Interviewer: What is the target, and where does the binder sit on it?

Designer: It is a LytR/AlgR family response regulator transcription factor from Lysinibacillus, possibly just one domain of it. The site is a helical surface with neighbouring loops, faced by the strands of a 76-residue minibinder. Every structure and outcome here is a computed prediction, with no laboratory measurement behind it.

Interviewer: The target sequence is: MNIMIVDDEKLAIDVLTIMVKQLAQFQINIKGTFTNSTEALQFLEKEIIDVVFLDIEMIDTHGMQLAKLLLHKQPSLQIIFVTAHTQFAVEAFEVEATDYLLKPVHEKRLIIALTKAQKNGRYGGAEG

The starting binder is: GVPFDIKDPPLEVIFNESKNGQKAVLLNYKNGLILVIRKKDENGKIRYSIYDYKKDEKEFISEERFKEISDYYRSQ

Predicted structure:
């Protein structure tokens, strides 16, 4: 499972990186971590990614807008939002996000989100 | 809790500092992750806390305790 992490807070990236690496059952490969939307979009032009972890409230770009741009580039991409806020959950379903995780991220919720992403990729694997 | 007890060495220690003056020490244990952090709360006041990601437990600590923990791990 090839993943990308996008969050303008380096600490959030470090925490999630450690947590996903501890989950051996998913065989995680972290292909890139980015603190800005431009680098994330440019990276996706060059790489096939299975899952993106995406913060909604970034300084430079609203993560919901970034999610739409990423899905335009790779329609089969699995998006897992990671945010401190509850108010965007409806919008996350409208863009067909795989899951929506509240910070601080709990291991149990992370496992559920990754299980969803893995199942979606298995059924739609030819697409992405 | 366990974050006050520094008897068990972590597998990895990560120091992090943000542009906003947030300072953090991540303690990566075999079966756990502890965050020791200095950050502003919603009112702009500086707070120090320990968060245990495995237990989902948060504890506020003093500035002196934060410096004691941070300095200990920086000297390793």
């Amino acid at each position: 499972m090839n993943i990308m992490i996008v969050d303008d807070e380096k600490l959030a990236i470090d925490v999630l990186t450690i947590m996903v690496k501890q989950l051996a059952q998913f065989q995680i490969n972290i292909k890139g971590t980015f603190t800005n939307s431009t680098e994330a979009l440019q990276f996706l032009e060059k790489e096939i990614i299975d899952v993106v972890f995406l913060d909604i409230e970034m300084i430079d770009t609203h993560g919901m807008q970034l999610a739409k741009l990423l899905l335009h580039k790779q329609p089969s991409l699995q998006i897992i939002f990671v945010t401190a806020h509850t108010q965007f959950a409806v919008e996350a379903f409208e863009v067909e996000a795989t899951d929506y995780l509240l910070k601080p991220v709990h291991e149990k919720r992370l496992i559920i989100a990754l299980t969803k992403a893995q199942k979606n990729g298995r059924y739609g694997g030819a697409e992405g | 809790g366990v974050p006050f007890d520094i008897k068990d060495p972590p597998l990895e220690v990560i120091f992090n500092e943000s542009k906003n003056g947030q300072k953090a020490v991540l303690l990566n244990y075999k079966n756990g992750l502890i965050l020791v952090i200095r950050k502003k709360d919603e009112n702009g006041k500086i707070r120090y806390s320990i968060y245990d990601y495995k237990k989902d437990e948060k504890e506020f600590i003093s500035e002196e305790r934060f410096k004691e923990i941070s300095d200990y791990y920086r000297s390793q």

Does A24I, in the binder's second strand, impair binding?

Designer: Yes, predicted binding is severely impaired. Binder Ala24 rests against target Leu11, whereas the isoleucine variant has no reliable placement on the target. A larger hydrophobic side chain can bury more surface, but this branched one may not fit among its present neighbours.

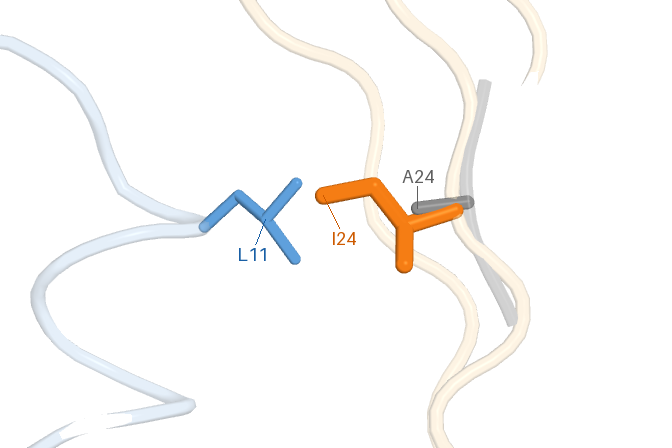
A24I is overlaid on the earlier design's pose near target Leu11, with the old side chain gray, the new one orange and the target residue blue. These views use one predicted model apiece and draw its polar contacts as dashes; the discussion ignores those that don't recur across predictions.

Interviewer: Compare the N20D variant with the starting design. Which binds more tightly?

Designer: The N20D variant is predicted to, and it becomes the best design so far. Neither asparagine nor aspartate at this binder loop position keeps a lasting contact with the target. The mutation adds a negative charge, but the contacts don't explain the gain.

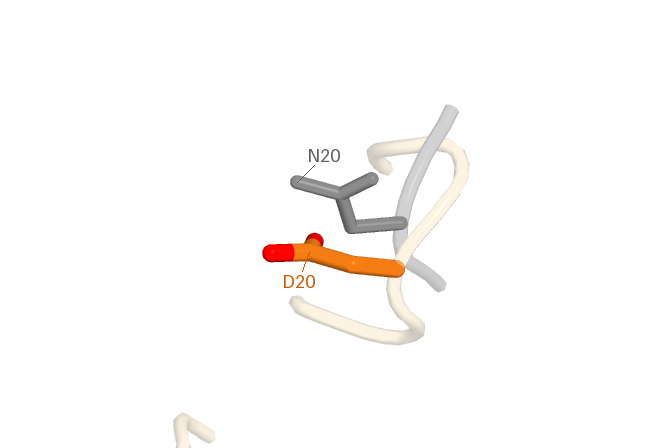
N20D is shown with no target residue close enough to be drawn.

Interviewer: Does adding Y29W, I37L and K54I reduce affinity?

Designer: Yes, computed affinity drops sharply. Binder Tyr29 and Ile37, on the second and third strands, only graze target Gln22 and Leu11 respectively, while the binder's loop residue Lys54 forms a salt bridge with target Glu107. The variant finds no convincing bound position. Isoleucine cannot keep that charge pair, though any of the mutations could contribute.

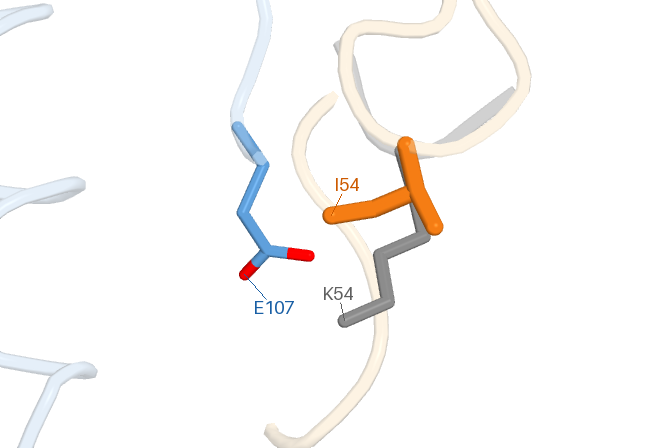
K54I is shown beside target Glu107.

Interviewer: Are Q22M, L26M and Y29F, all in the binder's second strand, likely to strengthen binding?

Designer: No, they are expected to weaken it greatly. Binder Gln22 and Tyr29 hardly reach the target, but Leu26 lies against target Asp14, Val15 and Ile18. With the mutations, the binding arrangement becomes uncertain. Flexible methionine may fill the leucine's space less well, but its effect isn't isolated.

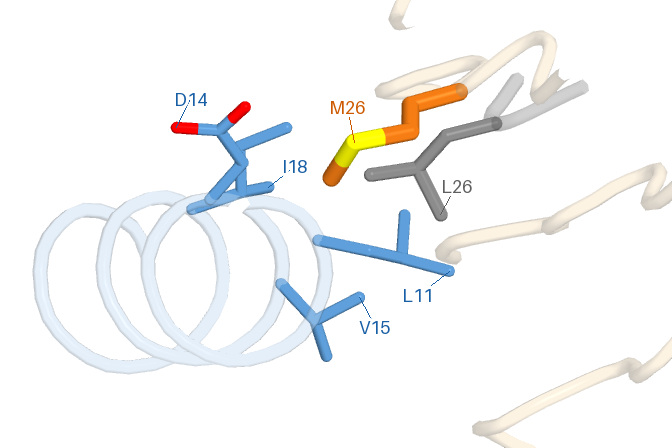
L26M is shown with target Leu11, Asp14, Val15 and Ile18.

Interviewer: How does N28R, on the same strand, affect recognition of the target?

Designer: Modelled recognition suffers badly. Binder Asn28 touches target Ile18 and hydrogen-bonds to target Gln22. Arginine keeps the first contact and loses the bond, while binder Tyr53 picks up target Val105. A long, charged side chain may be a poor substitute for a compact amide here.

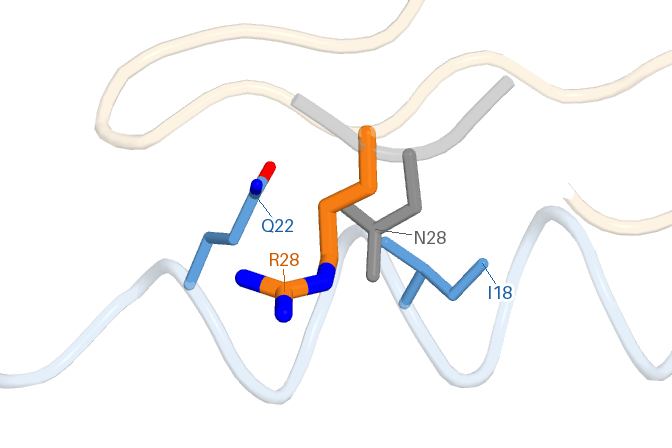
N28R is shown with target Ile18 and Gln22.

Interviewer: Would you class N16V, L26M and N28E together as enhancing, neutral or detrimental?

Designer: Strongly detrimental to predicted affinity. Binder Asn16, on the first strand, meets target Leu11, and binder Leu26 and Asn28 continue along the same target helix. No dependable complex emerges once they are replaced. Valine removes a polar group and glutamate adds a charge near hydrophobic surface, but the blame can't be divided.

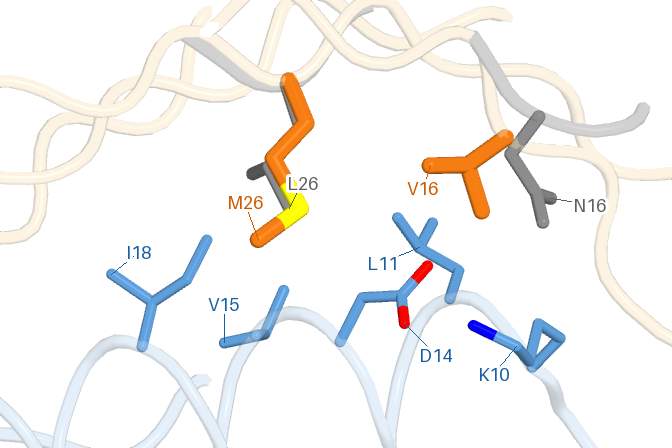
L26M and N16V are overlaid on the earlier design's pose, with target Lys10, Leu11, Asp14, Val15 and Ile18.

Interviewer: Does L33F, in the third strand, impair binding?

Designer: Yes, heavily, according to the prediction. Binder Leu33 nestles against target Val15 and Ile18, a natural match of aliphatic side chains. With phenylalanine, the binder has no clear seat. The ring is also hydrophobic, so its bulk or flat shape is the likelier problem.

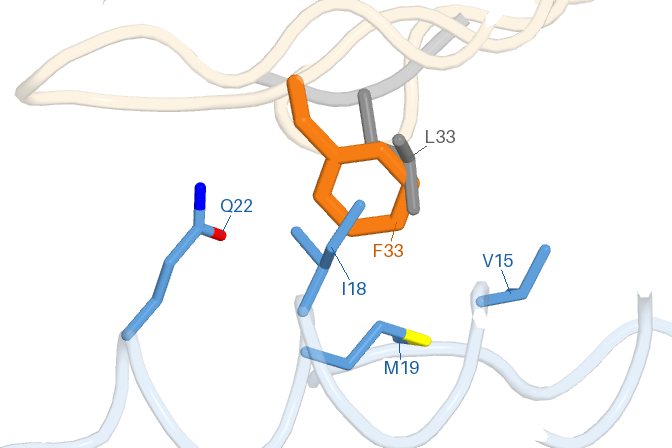
L33F is shown with target Val15, Ile18, Met19 and Gln22.

Interviewer: Which binds more tightly, the D56N variant or the best design so far?

Designer: The D56N variant, as modelled, so the mutation is carried forward with N20D. Binder Asp56, on the fifth strand, leans on target His106 and hydrogen-bonds to it. Asparagine stays in contact without that bond. Removing a negative charge near target Glu107 may ease repulsion, though that is an inference.

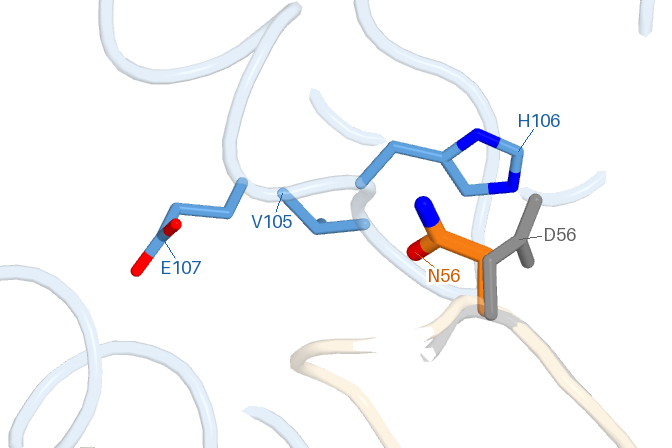
D56N is shown with target Val105, His106 and Glu107.

Interviewer: Do G32Q, Y53T and K54F together reduce affinity?

Designer: Yes, expected affinity falls a long way. Binder Gly32, on the third strand, makes a backbone hydrogen bond to target Gln22. In the binder's loop, Tyr53 covers target Val15, Met19 and Pro104, and Lys54 pairs with target Glu107. The variant can't be placed with confidence. Losing the ring's coverage or the charge pair could explain that, as could crowding where the glycine was.

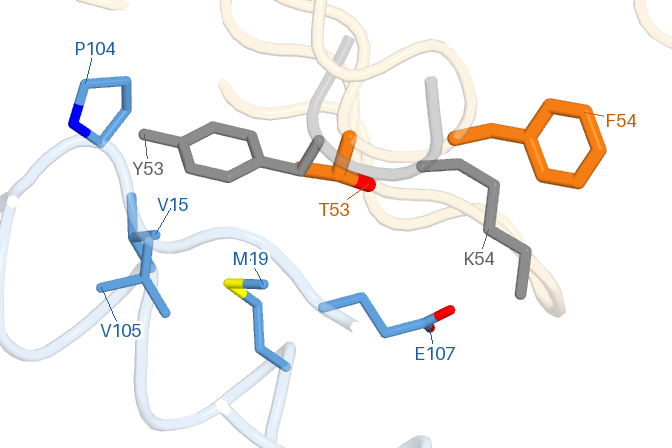
Y53T and K54F are overlaid on the earlier design's pose, with target Val15, Met19, Pro104, Val105 and Glu107.

Interviewer: Is N16Y likely to strengthen binding?

Designer: No, it is predicted to weaken it greatly. Binder Asn16 sits against target Leu11, and with tyrosine there the complex is poorly defined. The large ring may be hard to accommodate in this sequence context.

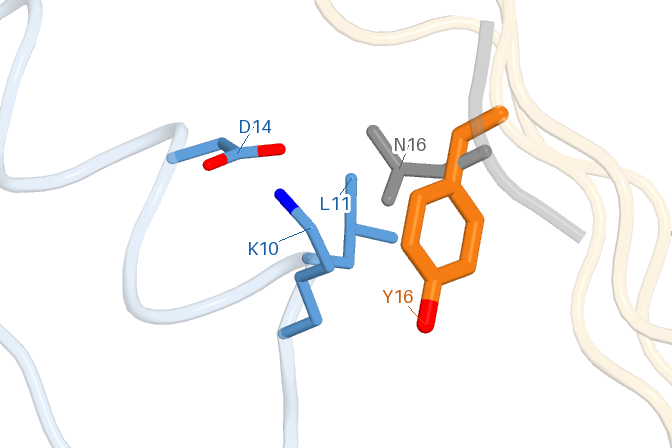
N16Y is shown with target Lys10, Leu11 and Asp14.

Interviewer: What does A24I do to recognition now that N20D and D56N are present?

Designer: Computed recognition again suffers severely. Binder Ala24 still meets target Leu11, and the isoleucine variant again lacks a trustworthy bound structure. The retained mutations don't change that response.

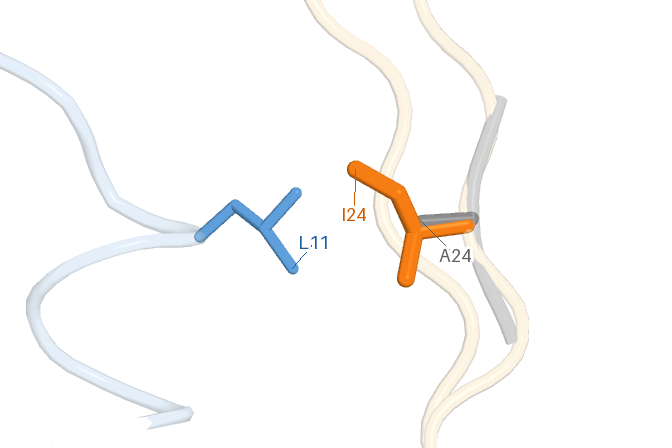
A24I is overlaid on the earlier design's pose beside target Leu11.

Interviewer: How would you classify N16Y, S18K and A24I together: enhancing, neutral or detrimental?

Designer: Enhancing, in the prediction, and this becomes the best design so far. Where binder Asn16 meets only target Leu11, Tyr16 spreads over target Lys10, Leu11 and Asp14, and hydrogen-bonds to that aspartate. Also on the first strand, binder Ser18 has no stable partner, but Lys18 forms a salt bridge with target Glu9. Binder Ile24 keeps the contact with target Leu11. Meanwhile, binder Leu26 loses target Asp14 and Val15, and binder Asn28 loses its bond to target Gln22.

N16Y and A24I each fare badly alone, so the effects depend on context. The new charge pair may steady an arrangement with room for the larger side chains, but no variant tests S18K alone.

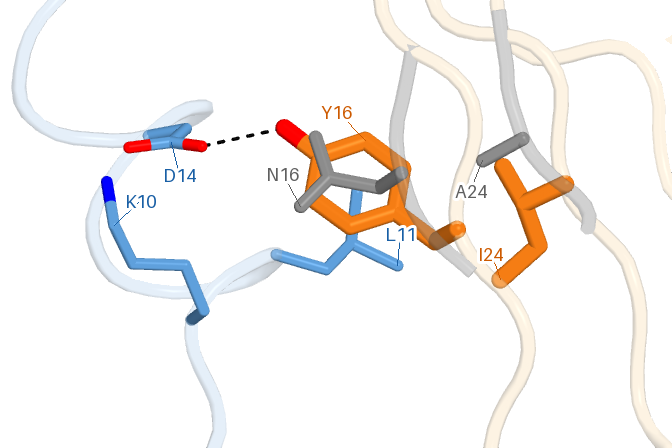
N16Y and A24I are shown with target Lys10, Leu11 and Asp14.

Interviewer: Does I14Y, in the first strand, impair binding?

Designer: Yes, modelled binding is much weaker. Binder Ile14 just brushes target Asp14, and tyrosine holds no consistent contact. So small a change in contacts doesn't explain so large a loss. Isoleucine favors strands and may help support the binder's own sheet.

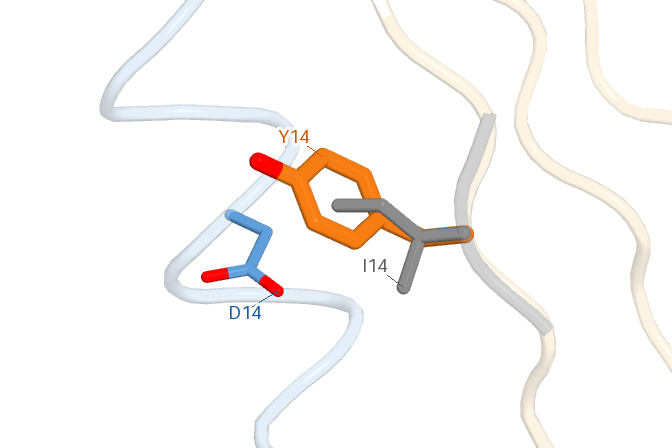
I14Y is shown beside target Asp14.

Interviewer: Between the N28M variant and the best design so far, which binds more tightly?

Designer: The best design so far, by a wide predicted margin. Binder Asn28 still touches target Ile18, while methionine leaves the binder's placement unresolved. The hydrogen bond to target Gln22 is already absent, so that bond can't be the whole reason asparagine is preferred.

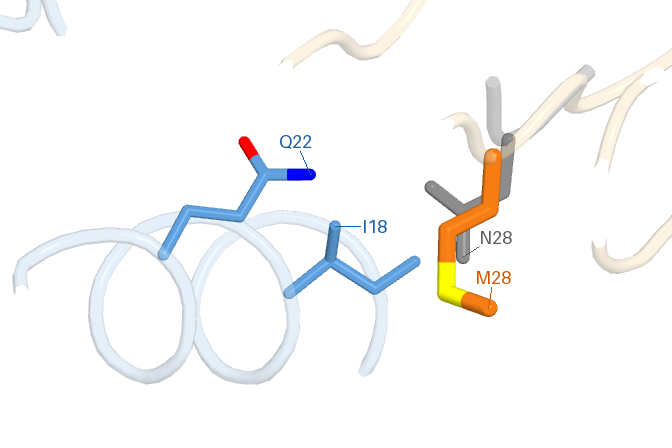
N28M is shown with target Ile18 and Gln22.

Interviewer: Does N28I reduce affinity?

Designer: Yes, computed affinity decreases steeply. Isoleucine keeps the asparagine's contact with target Ile18. Binder Tyr29 and Gly32 gain backbone hydrogen bonds to target Gln22, and binder Tyr53 reaches target Val105, but binder Leu26 comes off target Ile18. That lost packing may matter, and new contacts don't guarantee a better design.

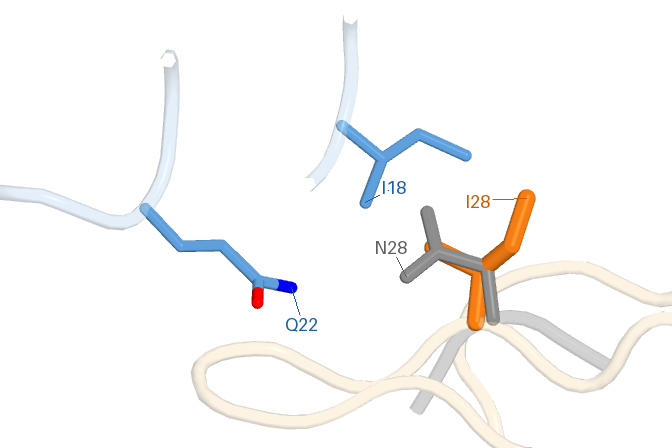
N28I is shown with target Ile18 and Gln22.

Interviewer: Are N28V, L33V and K54N likely to strengthen binding?

Designer: No, the prediction is far weaker binding. Beforehand, binder Asn28 meets target Ile18, binder Leu33 meets target Val15 and Ile18, and binder Lys54 pairs with target Glu107. Afterwards, there is no credible docking arrangement. Valine has less reach than leucine, and asparagine lacks lysine's charge, but the individual costs are unknown.

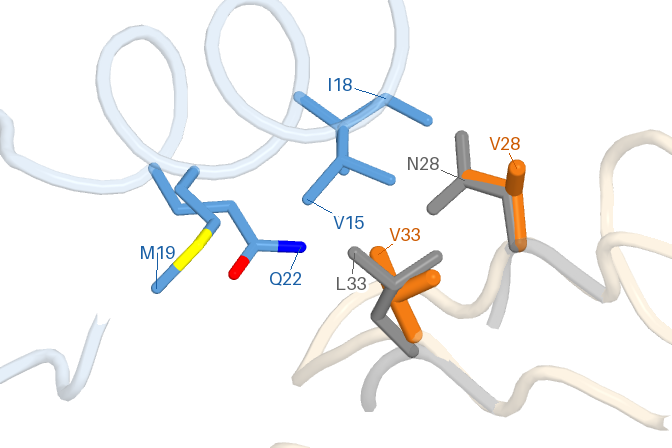
L33V and N28V are overlaid on the earlier design's pose, with target Val15, Ile18, Met19 and Gln22.

Interviewer: How does I24A, which restores the original alanine, affect recognition?

Designer: Predicted recognition looks essentially the same, so isoleucine stays. Binder Ile24 lies against target Leu11, which alanine only skims, and binder Leu26 shifts from target Ile18 to Val15. The earlier gain therefore seems to come from N16Y and S18K, without needing the isoleucine.

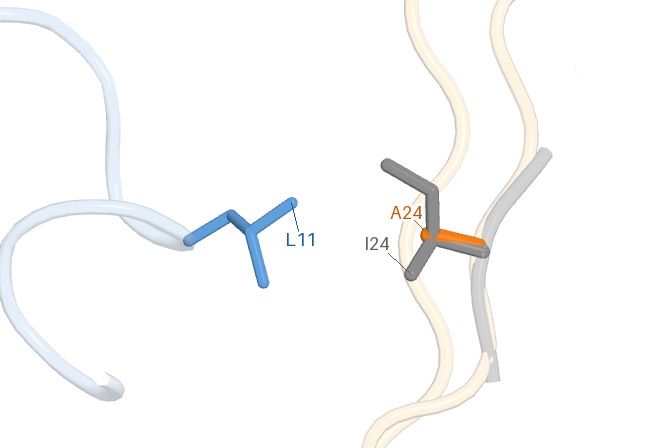
I24A is shown beside target Leu11.

Interviewer: Which design is best overall?

Designer: The one carrying N16Y, S18K, N20D, A24I and D56N. It is predicted to bind far better than the starting design, and its interface is modelled with confidence. Its sequence is: GVPFDIKDPPLEVIFYEKKDGQKIVLLNYKNGLILVIRKKDENGKIRYSIYDYKKNEKEFISEERFKEISDYYRSQ

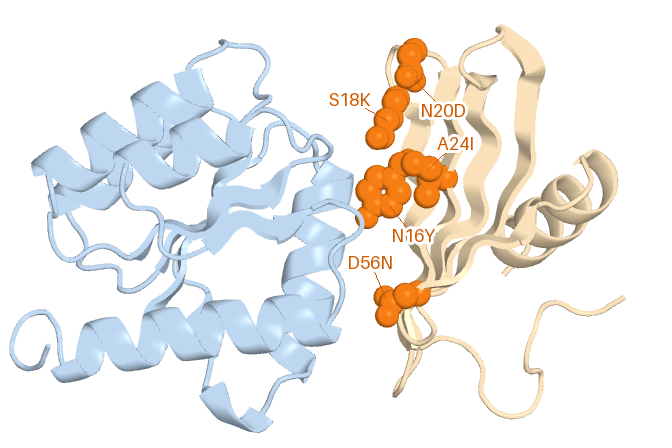
The whole final complex is shown with the target pale blue, the binder pale orange and the side chains that differ from the start as orange spheres.

Interviewer: What does this target want from a binder?

Designer: The predictions favor a closely fitted hydrophobic centre with complementary charges around it. In the centre, binder Leu26 and Leu33 supply aliphatic side chains for target Ile18, with Leu33 also covering target Val15. Binder Tyr53 lays a ring over target Val15, Met19 and Pro104, and binder Tyr51 joins it at the proline. Of those binder positions, only Leu33 is changed alone, so the case for the others is less direct.

Around that centre, the predictions favor binder Lys18 opposite target Glu9 and binder Lys54 opposite target Glu107. Binder Tyr16 offers a ring to target Leu11 and a hydrogen bond to target Asp14, but it is favored only in variants that also have Lys18. In that setting, binder position 24 accepts alanine or isoleucine. Neutral Asn56 is preferred to aspartate against target His106, and binder Asp20 helps for reasons the contacts don't reveal.

The predictions also favor keeping the small, polar Asn28 on the binder, since arginine, methionine and isoleucine each do far worse. They argue against phenylalanine at binder position 33, tyrosine at 14, combinations that remove Lys54, and introducing N16Y or A24I alone.